# A minibinder for Pseudoalteromonas heme oxygenase

The starting design is a 91-residue minibinder against heme oxygenase from Pseudoalteromonas. Its third helix lies against the target's helices, its second meets the target's N-terminal loop, and its first helix and tail add further contacts.

Target: MSSITQVNYPRMSELKRTTAEVHDNLDNKIMAQSPFASKENYGDFLRFQYLLLKHVEPIYQSEQLIVFFSDLAQRNRCTDIVLDLHDIGMKTHNLEQQIDINSLTIAQAVGWLYVIEGSKLGAAMLAKEVTQLDLNAEFGARFLAGPGNGRGSQWRGFMQAVEALNLTNDEEQQLYQGAKQAFATAHQLLDVVYQ

Starting design: MREERRERRFERLFREAERLVRRYRRNRGNRNSFRRFRREMERIFRELEEAGLFDPDEPPPDNPEADFLYIVYYSLFVGDPDEDDAPFLYV

Folding the sequences together gives this model.
Amino acid sequence: MSSITQVNYPRMSELKRTTAEVHDNLDNKIMAQSPFASKENYGDFLRFQYLLLKHVEPIYQSEQLIVFFSDLAQRNRCTDIVLDLHDIGMKTHNLEQQIDINSLTIAQAVGWLYVIEGSKLGAAMLAKEVTQLDLNAEFGARFLAGPGNGRGSQWRGFMQAVEALNLTNDEEQQLYQGAKQAFATAHQLLDVVYQ
Amino acid sequence: MREERRERRFERLFREAERLVRRYRRNRGNRNSFRRFRREMERIFRELEEAGLFDPDEPPPDNPEADFLYIVYYSLFVGDPDEDDAPFLYV
Repeated sequence: MSSITQVNYPRMSELKRTTAEVHDNLDNKIMAQSPFASKENYGDFLRFQYLLLKHVEPIYQSEQLIVFFSDLAQRNRCTDIVLDLHDIGMKTHNLEQQIDINSLTIAQAVGWLYVIEGSKLGAAMLAKEVTQLDLNAEFGARFLAGPGNGRGSQWRGFMQAVEALNLTNDEEQQLYQGAKQAFATAHQLLDVVYQ
Repeated sequence: MREERRERRFERLFREAERLVRRYRRNRGNRNSFRRFRREMERIFRELEEAGLFDPDEPPPDNPEADFLYIVYYSLFVGDPDEDDAPFLYV
């Protein structure tokens, strides 16, 4: 164990390891669009985020998953994005494709949650990027601002809930496969917005 | 030590961490750059932990600076210590 690492999250670590390359590629693809160079570019970034969150909305409404993640409904950020787009005079993308929740095992769906909940972590680092556009947590940047000051606690709780799941070896693999599937879908939705 | 001294030390280390994150984001794609960044951040977190200003085993305090530090810590240090496996900060 490293000198500064005091908590062992083996499942979270493997999720991070197995998806690191596709995650880095997605981040680079997003940043290549210069999302913070103008309100128009920022609006396209929000449209991408909206499509992704709308796509996964059935997972966030799953009664089976709420047993393991009791705050799941509080984690949905679609409304914040709609308000942010309205503030900058833009509209959501008209595409409406939602995941078929019945096509996923519980472990696969948790892999999807890992990707979506993890994407919210970067928002804290990006919030400063939009202040030059005169945007903030109350106007245009609710999504980036997150759930107020409790973002770290929310992520910690998510990690602990994932580690607490009783998974078979097959379900462990379904977890990682679900996360890879989520990243692949995010890549496709990015292409929809940016062509 | 005095509360003012603690606050100044925290502020200095936090600003250094912010600067290093921005520098790394501008220079991504180089494994040596990532290894240097990870080492520099490891020093910063070690100093914060030794001073009682950061504890990864406790719920983070409810403020933006604590959120930032926790997110960076998770991004770099949660997992195996083999730093060659996964360069990342979320976007």

All structures and binding effects here are computed predictions, not experimental findings. Each round makes replacements in the binder and compares the result with the reference, the best design so far.

## Round 1

Problem: D57N, D67Y and A86P come together. D57 makes a backbone hydrogen bond to target R156, helical D67 touches target R151 and bonds to G152, and A86 grazes target A20. Is this variant worth synthesizing?

Solution: No, predicted binding is far worse. No reliable pose emerges, so the cause is unclear.

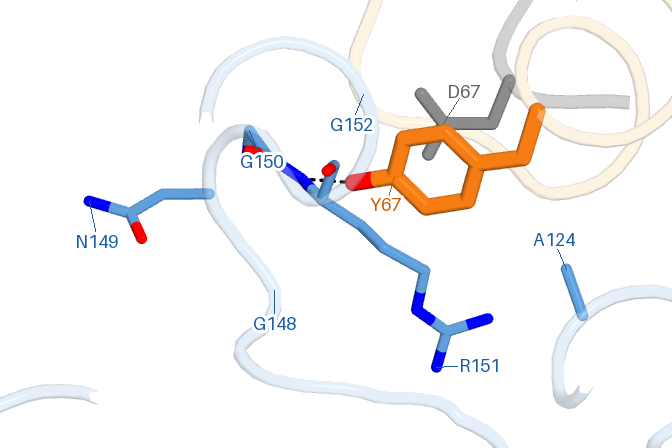
D67Y near target N149, R151 and G152, with the old side chain gray, the new one orange and target residues blue. The close-ups each come from a single predicted structure, whose polar contacts are dashed; the text counts only contacts that most of the models share.

## Round 2

Problem: D62L, Y74G and Y90L alter residues touching target N149/G150, W155/M159 and H23, respectively. Good idea or bad?

Solution: Bad idea; predicted binding drops steeply, and the pose is uncertain. Glycine removes a ring and may loosen the third helix, but its share of the loss is unknown.

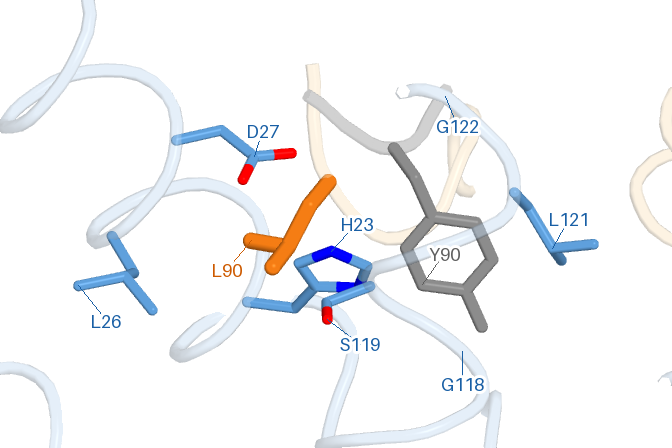
Y90L near target H23, L26 and D27.

## Round 3

Problem: P60V changes a loop proline resting on target G152 and S153. Is binding increased, decreased or unchanged?

Solution: Increased, by prediction, and this becomes the reference. Valine keeps both contacts. Binder Y74 gains target R156, D67 shifts from target R151 to N149, and D62 loses its hold. Removing proline's constraint may let the loop settle differently.

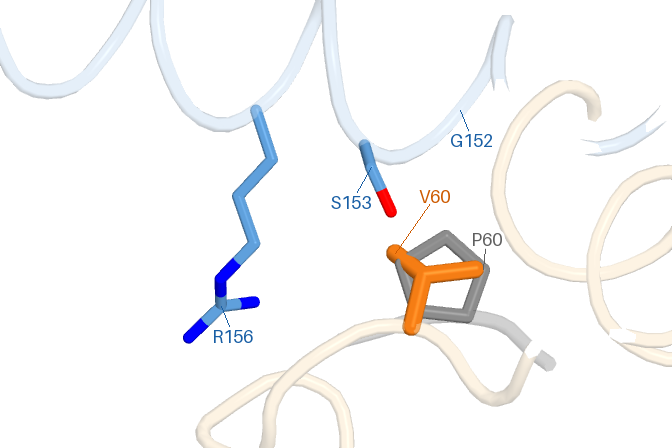
P60V beside target G152, S153 and R156.

## Round 4

Problem: D67P replaces a helical residue touching target N149 and bonding to G152, while F88V replaces one skimming target H23. Do they weaken or strengthen binding?

Solution: They greatly weaken predicted binding, leaving no dependable pose. Both variants lacking D67 fare badly, suggesting its hydrogen bond matters, though neither isolates it.

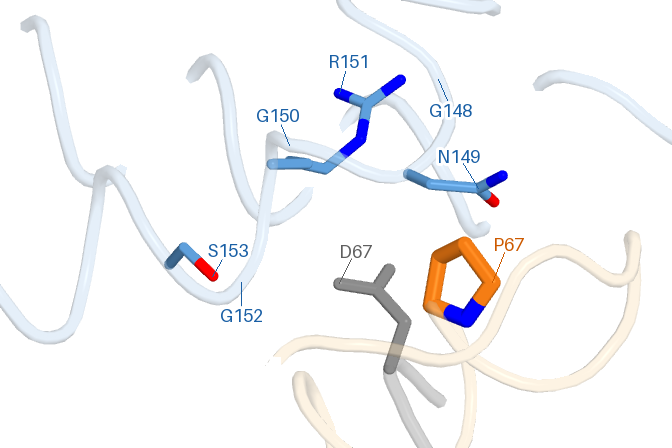
D67P beside target G148 through S153.

## Round 5

Problem: F68Y adds a hydroxyl to a third-helix ring lying on target M125. Would dropping it mean missing a better binder?

Solution: No, predicted binding is about the same, and the reference stands. Tyrosine still rests on M125, so either ring apparently serves.

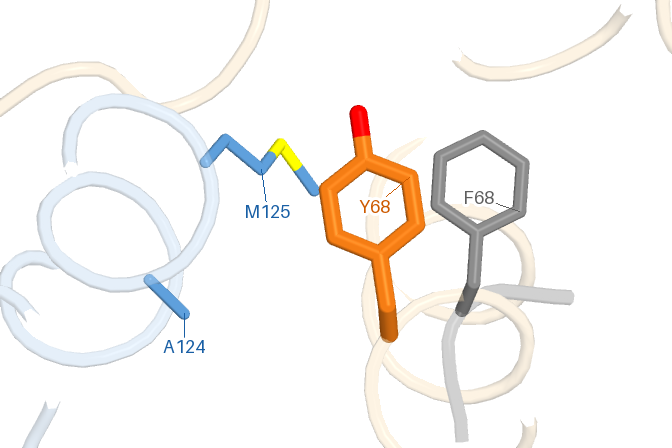
F68Y beside target A124 and M125.

## Round 6

Problem: D80G, P87F and V91F alter the tail. D80 grazes target S13, P87 grazes target H23 and D27, and V91 bonds to target D27 and touches I30. What is the net effect?

Solution: A predicted gain, and all three enter the reference. G80 makes only glancing contacts, while F87 meets target M125. F91 nestles among target L26, I30, F48, L52, V115, S119 and F183, its backbone bonding to H23 and D27. Filling this largely hydrophobic pocket plausibly helps, although no replacement is tested alone.

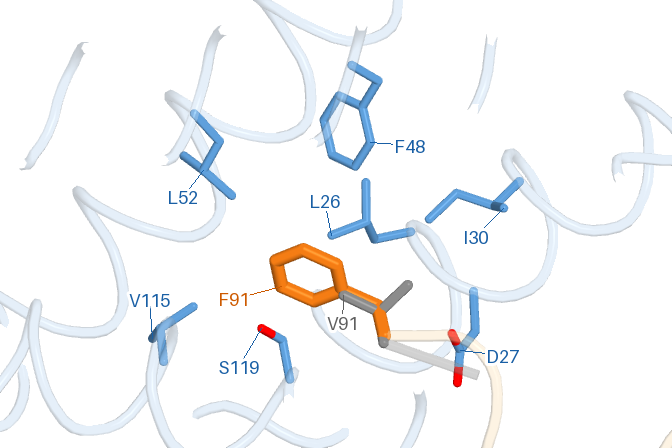
V91F among target L26, I30, F48, L52 and V115.

## Round 7

Problem: V78D puts an acid where a loop valine touches target M12. Is it worth making for tighter binding?

Solution: No, it is expected to bind worse. D78 forms a salt bridge with target K16 but gives up M12. The ion pair probably cannot repay the lost nonpolar contact and the cost of stripping water from a charge.

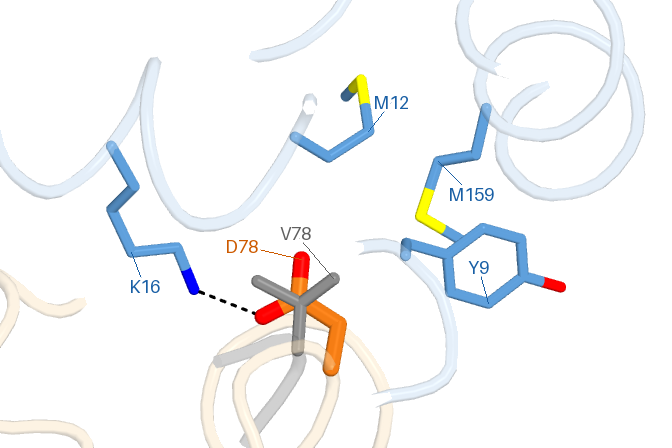
V78D near target Y9, M12 and K16.

## Round 8

Problem: R28I, D62L and I71H come together. R28 pairs with target D24 and touches M31, D62 brushes target N149, and helical I71 lies on target L121 and R151. Good idea or bad?

Solution: Bad idea; modelled binding falls sharply. I28 loses the salt bridge, L62 moves against target N149, and H71 meets target L121, G122 and M125. The lost ion pair and a polar ring on a greasy surface are both plausible causes.

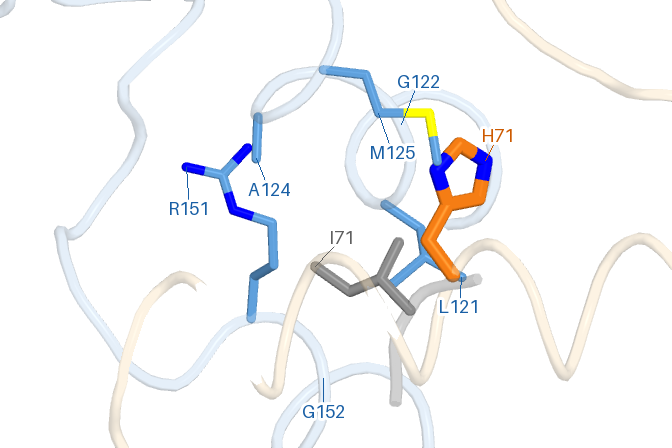
I71H near target L121, G122 and M125.

## Round 9

Problem: E49Y replaces a second-helix glutamate hydrogen-bonded to target S3. Is binding increased, decreased or unchanged?

Solution: Essentially unchanged in the prediction. Y49 trades those bonds for contact with target I4, while binder E42 and F77 leave I4. The exchanges may cancel.

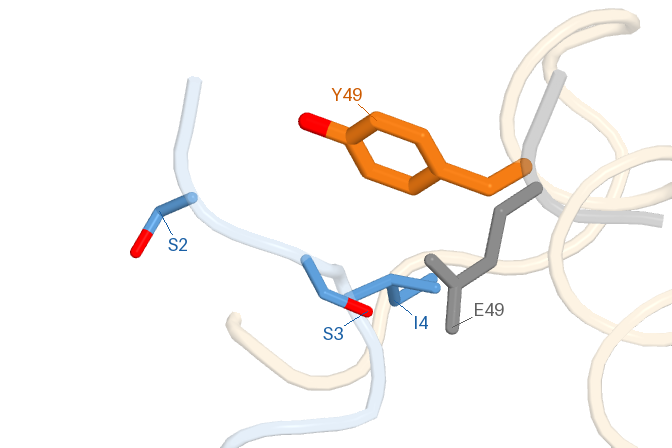
E49Y beside target S2, S3 and I4.

## Round 10

Problem: R38M removes a second-helix positive charge near target K16, also positive. Does it weaken or strengthen binding?

Solution: Neither; predicted binding is steady. M38 makes no lasting contact, and any repulsion relieved is probably small.

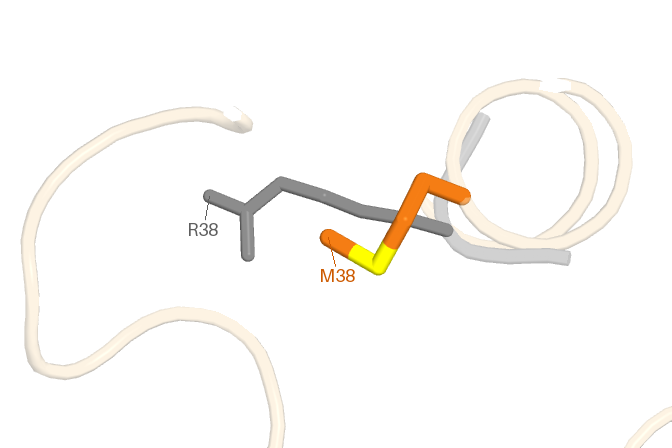
R38M, with no target residue close enough to draw.

## Round 11

Problem: E58W changes a loop residue with a backbone hydrogen bond to target R156. Would skipping it mean missing a better binder?

Solution: No, skip it; predicted binding declines. W58 keeps its bond, but neighboring D57 loses its own to R156. The bulky ring may disturb the loop, or the negative charge may be missed beside arginine.

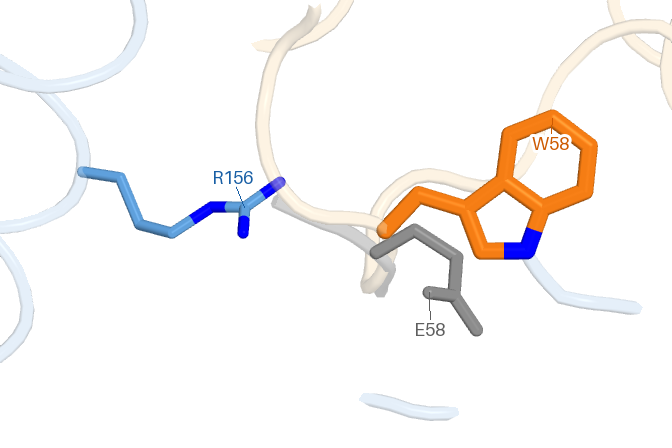
E58W beside target R156.

## Round 12

Problem: Y73F removes the hydroxyl from a third-helix residue that bonds to target S3 and touches I4. What is the net effect?

Solution: Practically none is predicted. F73 loses the bond but touches target I4 and V7, so the hydroxyl seems dispensable.

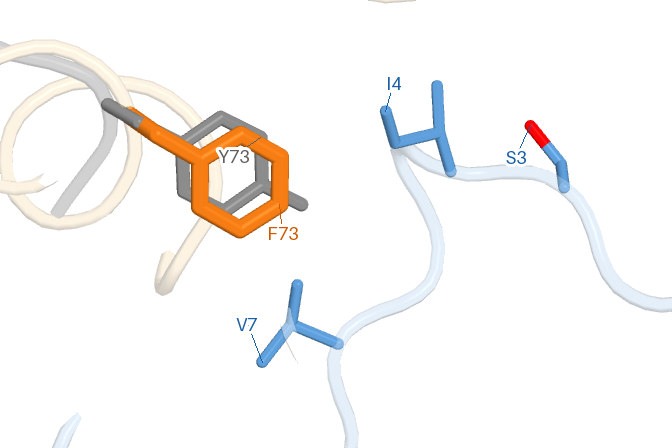
Y73F near target S3, I4 and V7.

## Round 13

Problem: E42L and R46E alter the second helix, where E42 touches target I4 and R46 touches target S2 and I4. Is the pair worth synthesizing?

Solution: Yes, predicted binding improves, making this the reference. L42 covers target I4 and T5, E46 keeps S2, and binder E49 and F54 also reach I4. Leucine likely suits that nonpolar side chain better than glutamate, though the replacements' effects cannot be separated.

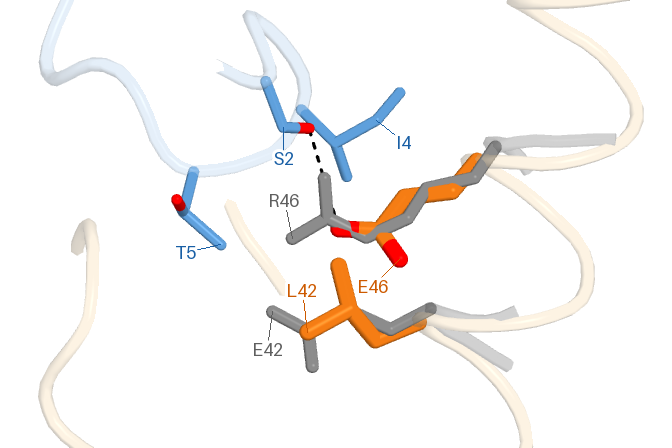
E42L and R46E near target S2, I4 and T5.

## Round 14

Problem: D57N, Y74D and G79P come together. D57 bonds to target N8 and R156, Y74 lies on target W155, R156 and M159, and G79 bonds to target S13. Good idea or bad?

Solution: Bad idea; predicted binding drops. N57 loses its contacts, while P79 keeps its bond and presses on target S13 and K16. D74 keeps its neighbors and adds a salt bridge with R156, but an acid may suit W155 and M159 poorly. No single cause is isolated.

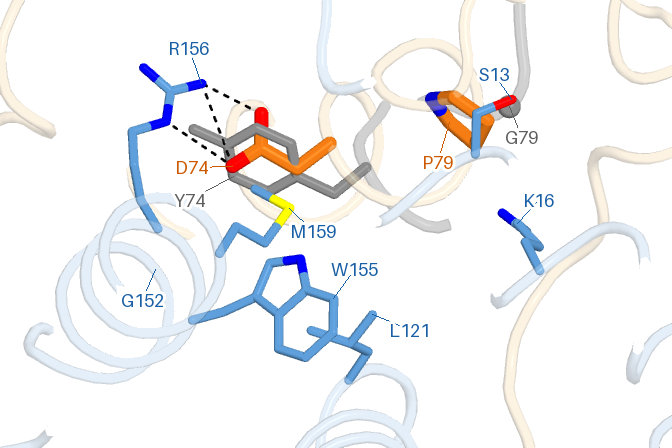
Y74D and G79P near target S13, K16, W155, R156 and M159.

## Round 15

Problem: R25V and F88K come together. First-helix R25 bonds to target M125 and pairs with E129; F88 lies on target H23, Y114, G118 and L121. Is binding increased, decreased or unchanged?

Solution: About unchanged, as computed. V25 keeps only faint contact, K88 shifts to target H23, D24 and D27, and binder E83 pairs with target K16. New polar contacts may offset the losses.

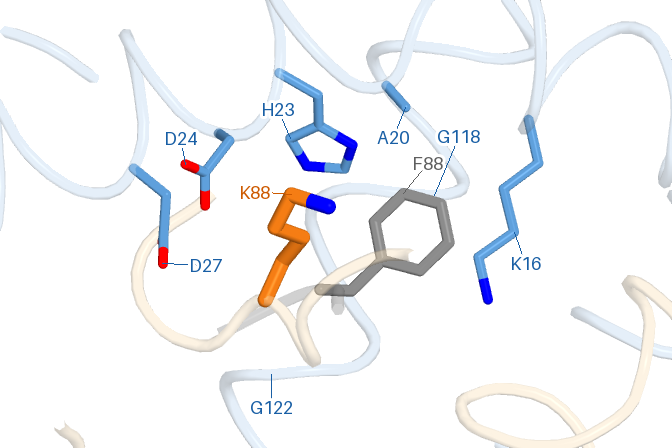
F88K near target H23, D24 and D27.

## Round 16

Problem: R25K replaces the arginine that bonds to target M125 and pairs with E129. Does it weaken or strengthen binding?

Solution: Neither; modelled binding holds. Lysine preserves both interactions, as suits another long, positive side chain.

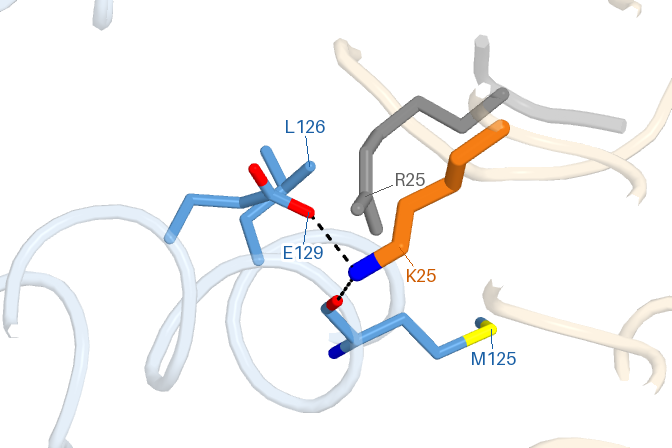
R25K near target M125, L126 and E129.

## Round 17

Problem: E11Q changes a first-helix residue without lasting target contact, and P64E a third-helix proline touching target N149. Would dropping them mean missing a better binder?

Solution: No, predicted binding is much the same. Q11 stays clear of the target and E64 only brushes N149, suggesting both positions are peripheral.

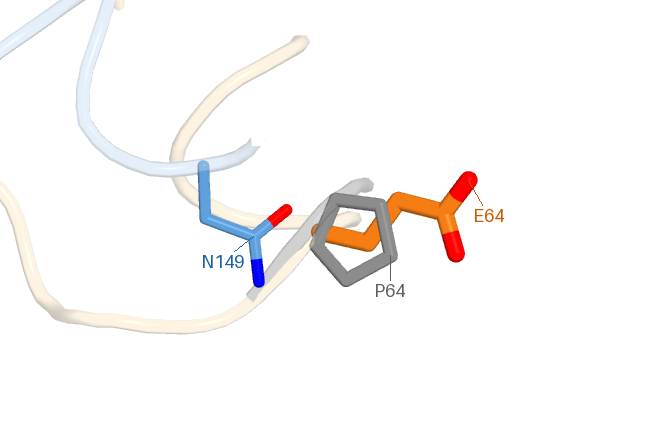
P64E beside target N149.

## What the target wants

The best design, from round 13, carries E42L, R46E, P60V, D80G, P87F and V91F. It has a confidently modelled interface and far better predicted binding than the start.

Final design: MREERRERRFERLFREAERLVRRYRRNRGNRNSFRRFRREMLRIFEELEEAGLFDPDEPVPDNPEADFLYIVYYSLFVGGPDEDDAFFLYF

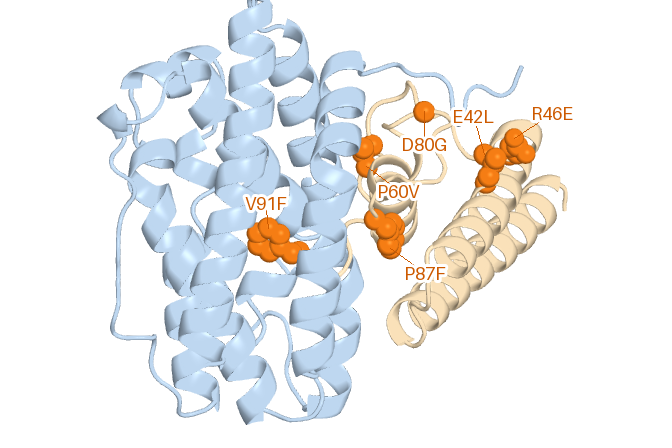
The final complex, with the target pale blue, the binder pale orange and changed side chains as orange spheres.

The predictions favor nonpolar side chains at several patches: binder F91 in the pocket around target F48 and V115, F87 and a ring at 68 on target M125, I71 on target L121, and Y74 on target W155 and M159. Binder L42 and a ring at 73 cover target I4, and V60 fits against target G152 and S153.

They also favor keeping the polar links from binder D57 and E58 to target R156, D67 to target G152, and R28 to target D24. Much of this evidence comes from grouped replacements. Binder positions 11, 25, 38, 49, 64 and 88 appear more tolerant.

The models argue against tryptophan at binder position 58 and aspartate at 78, and less directly against shrinking Y74 or replacing D67. Here, a new salt bridge appears to be a poor trade for a nonpolar contact.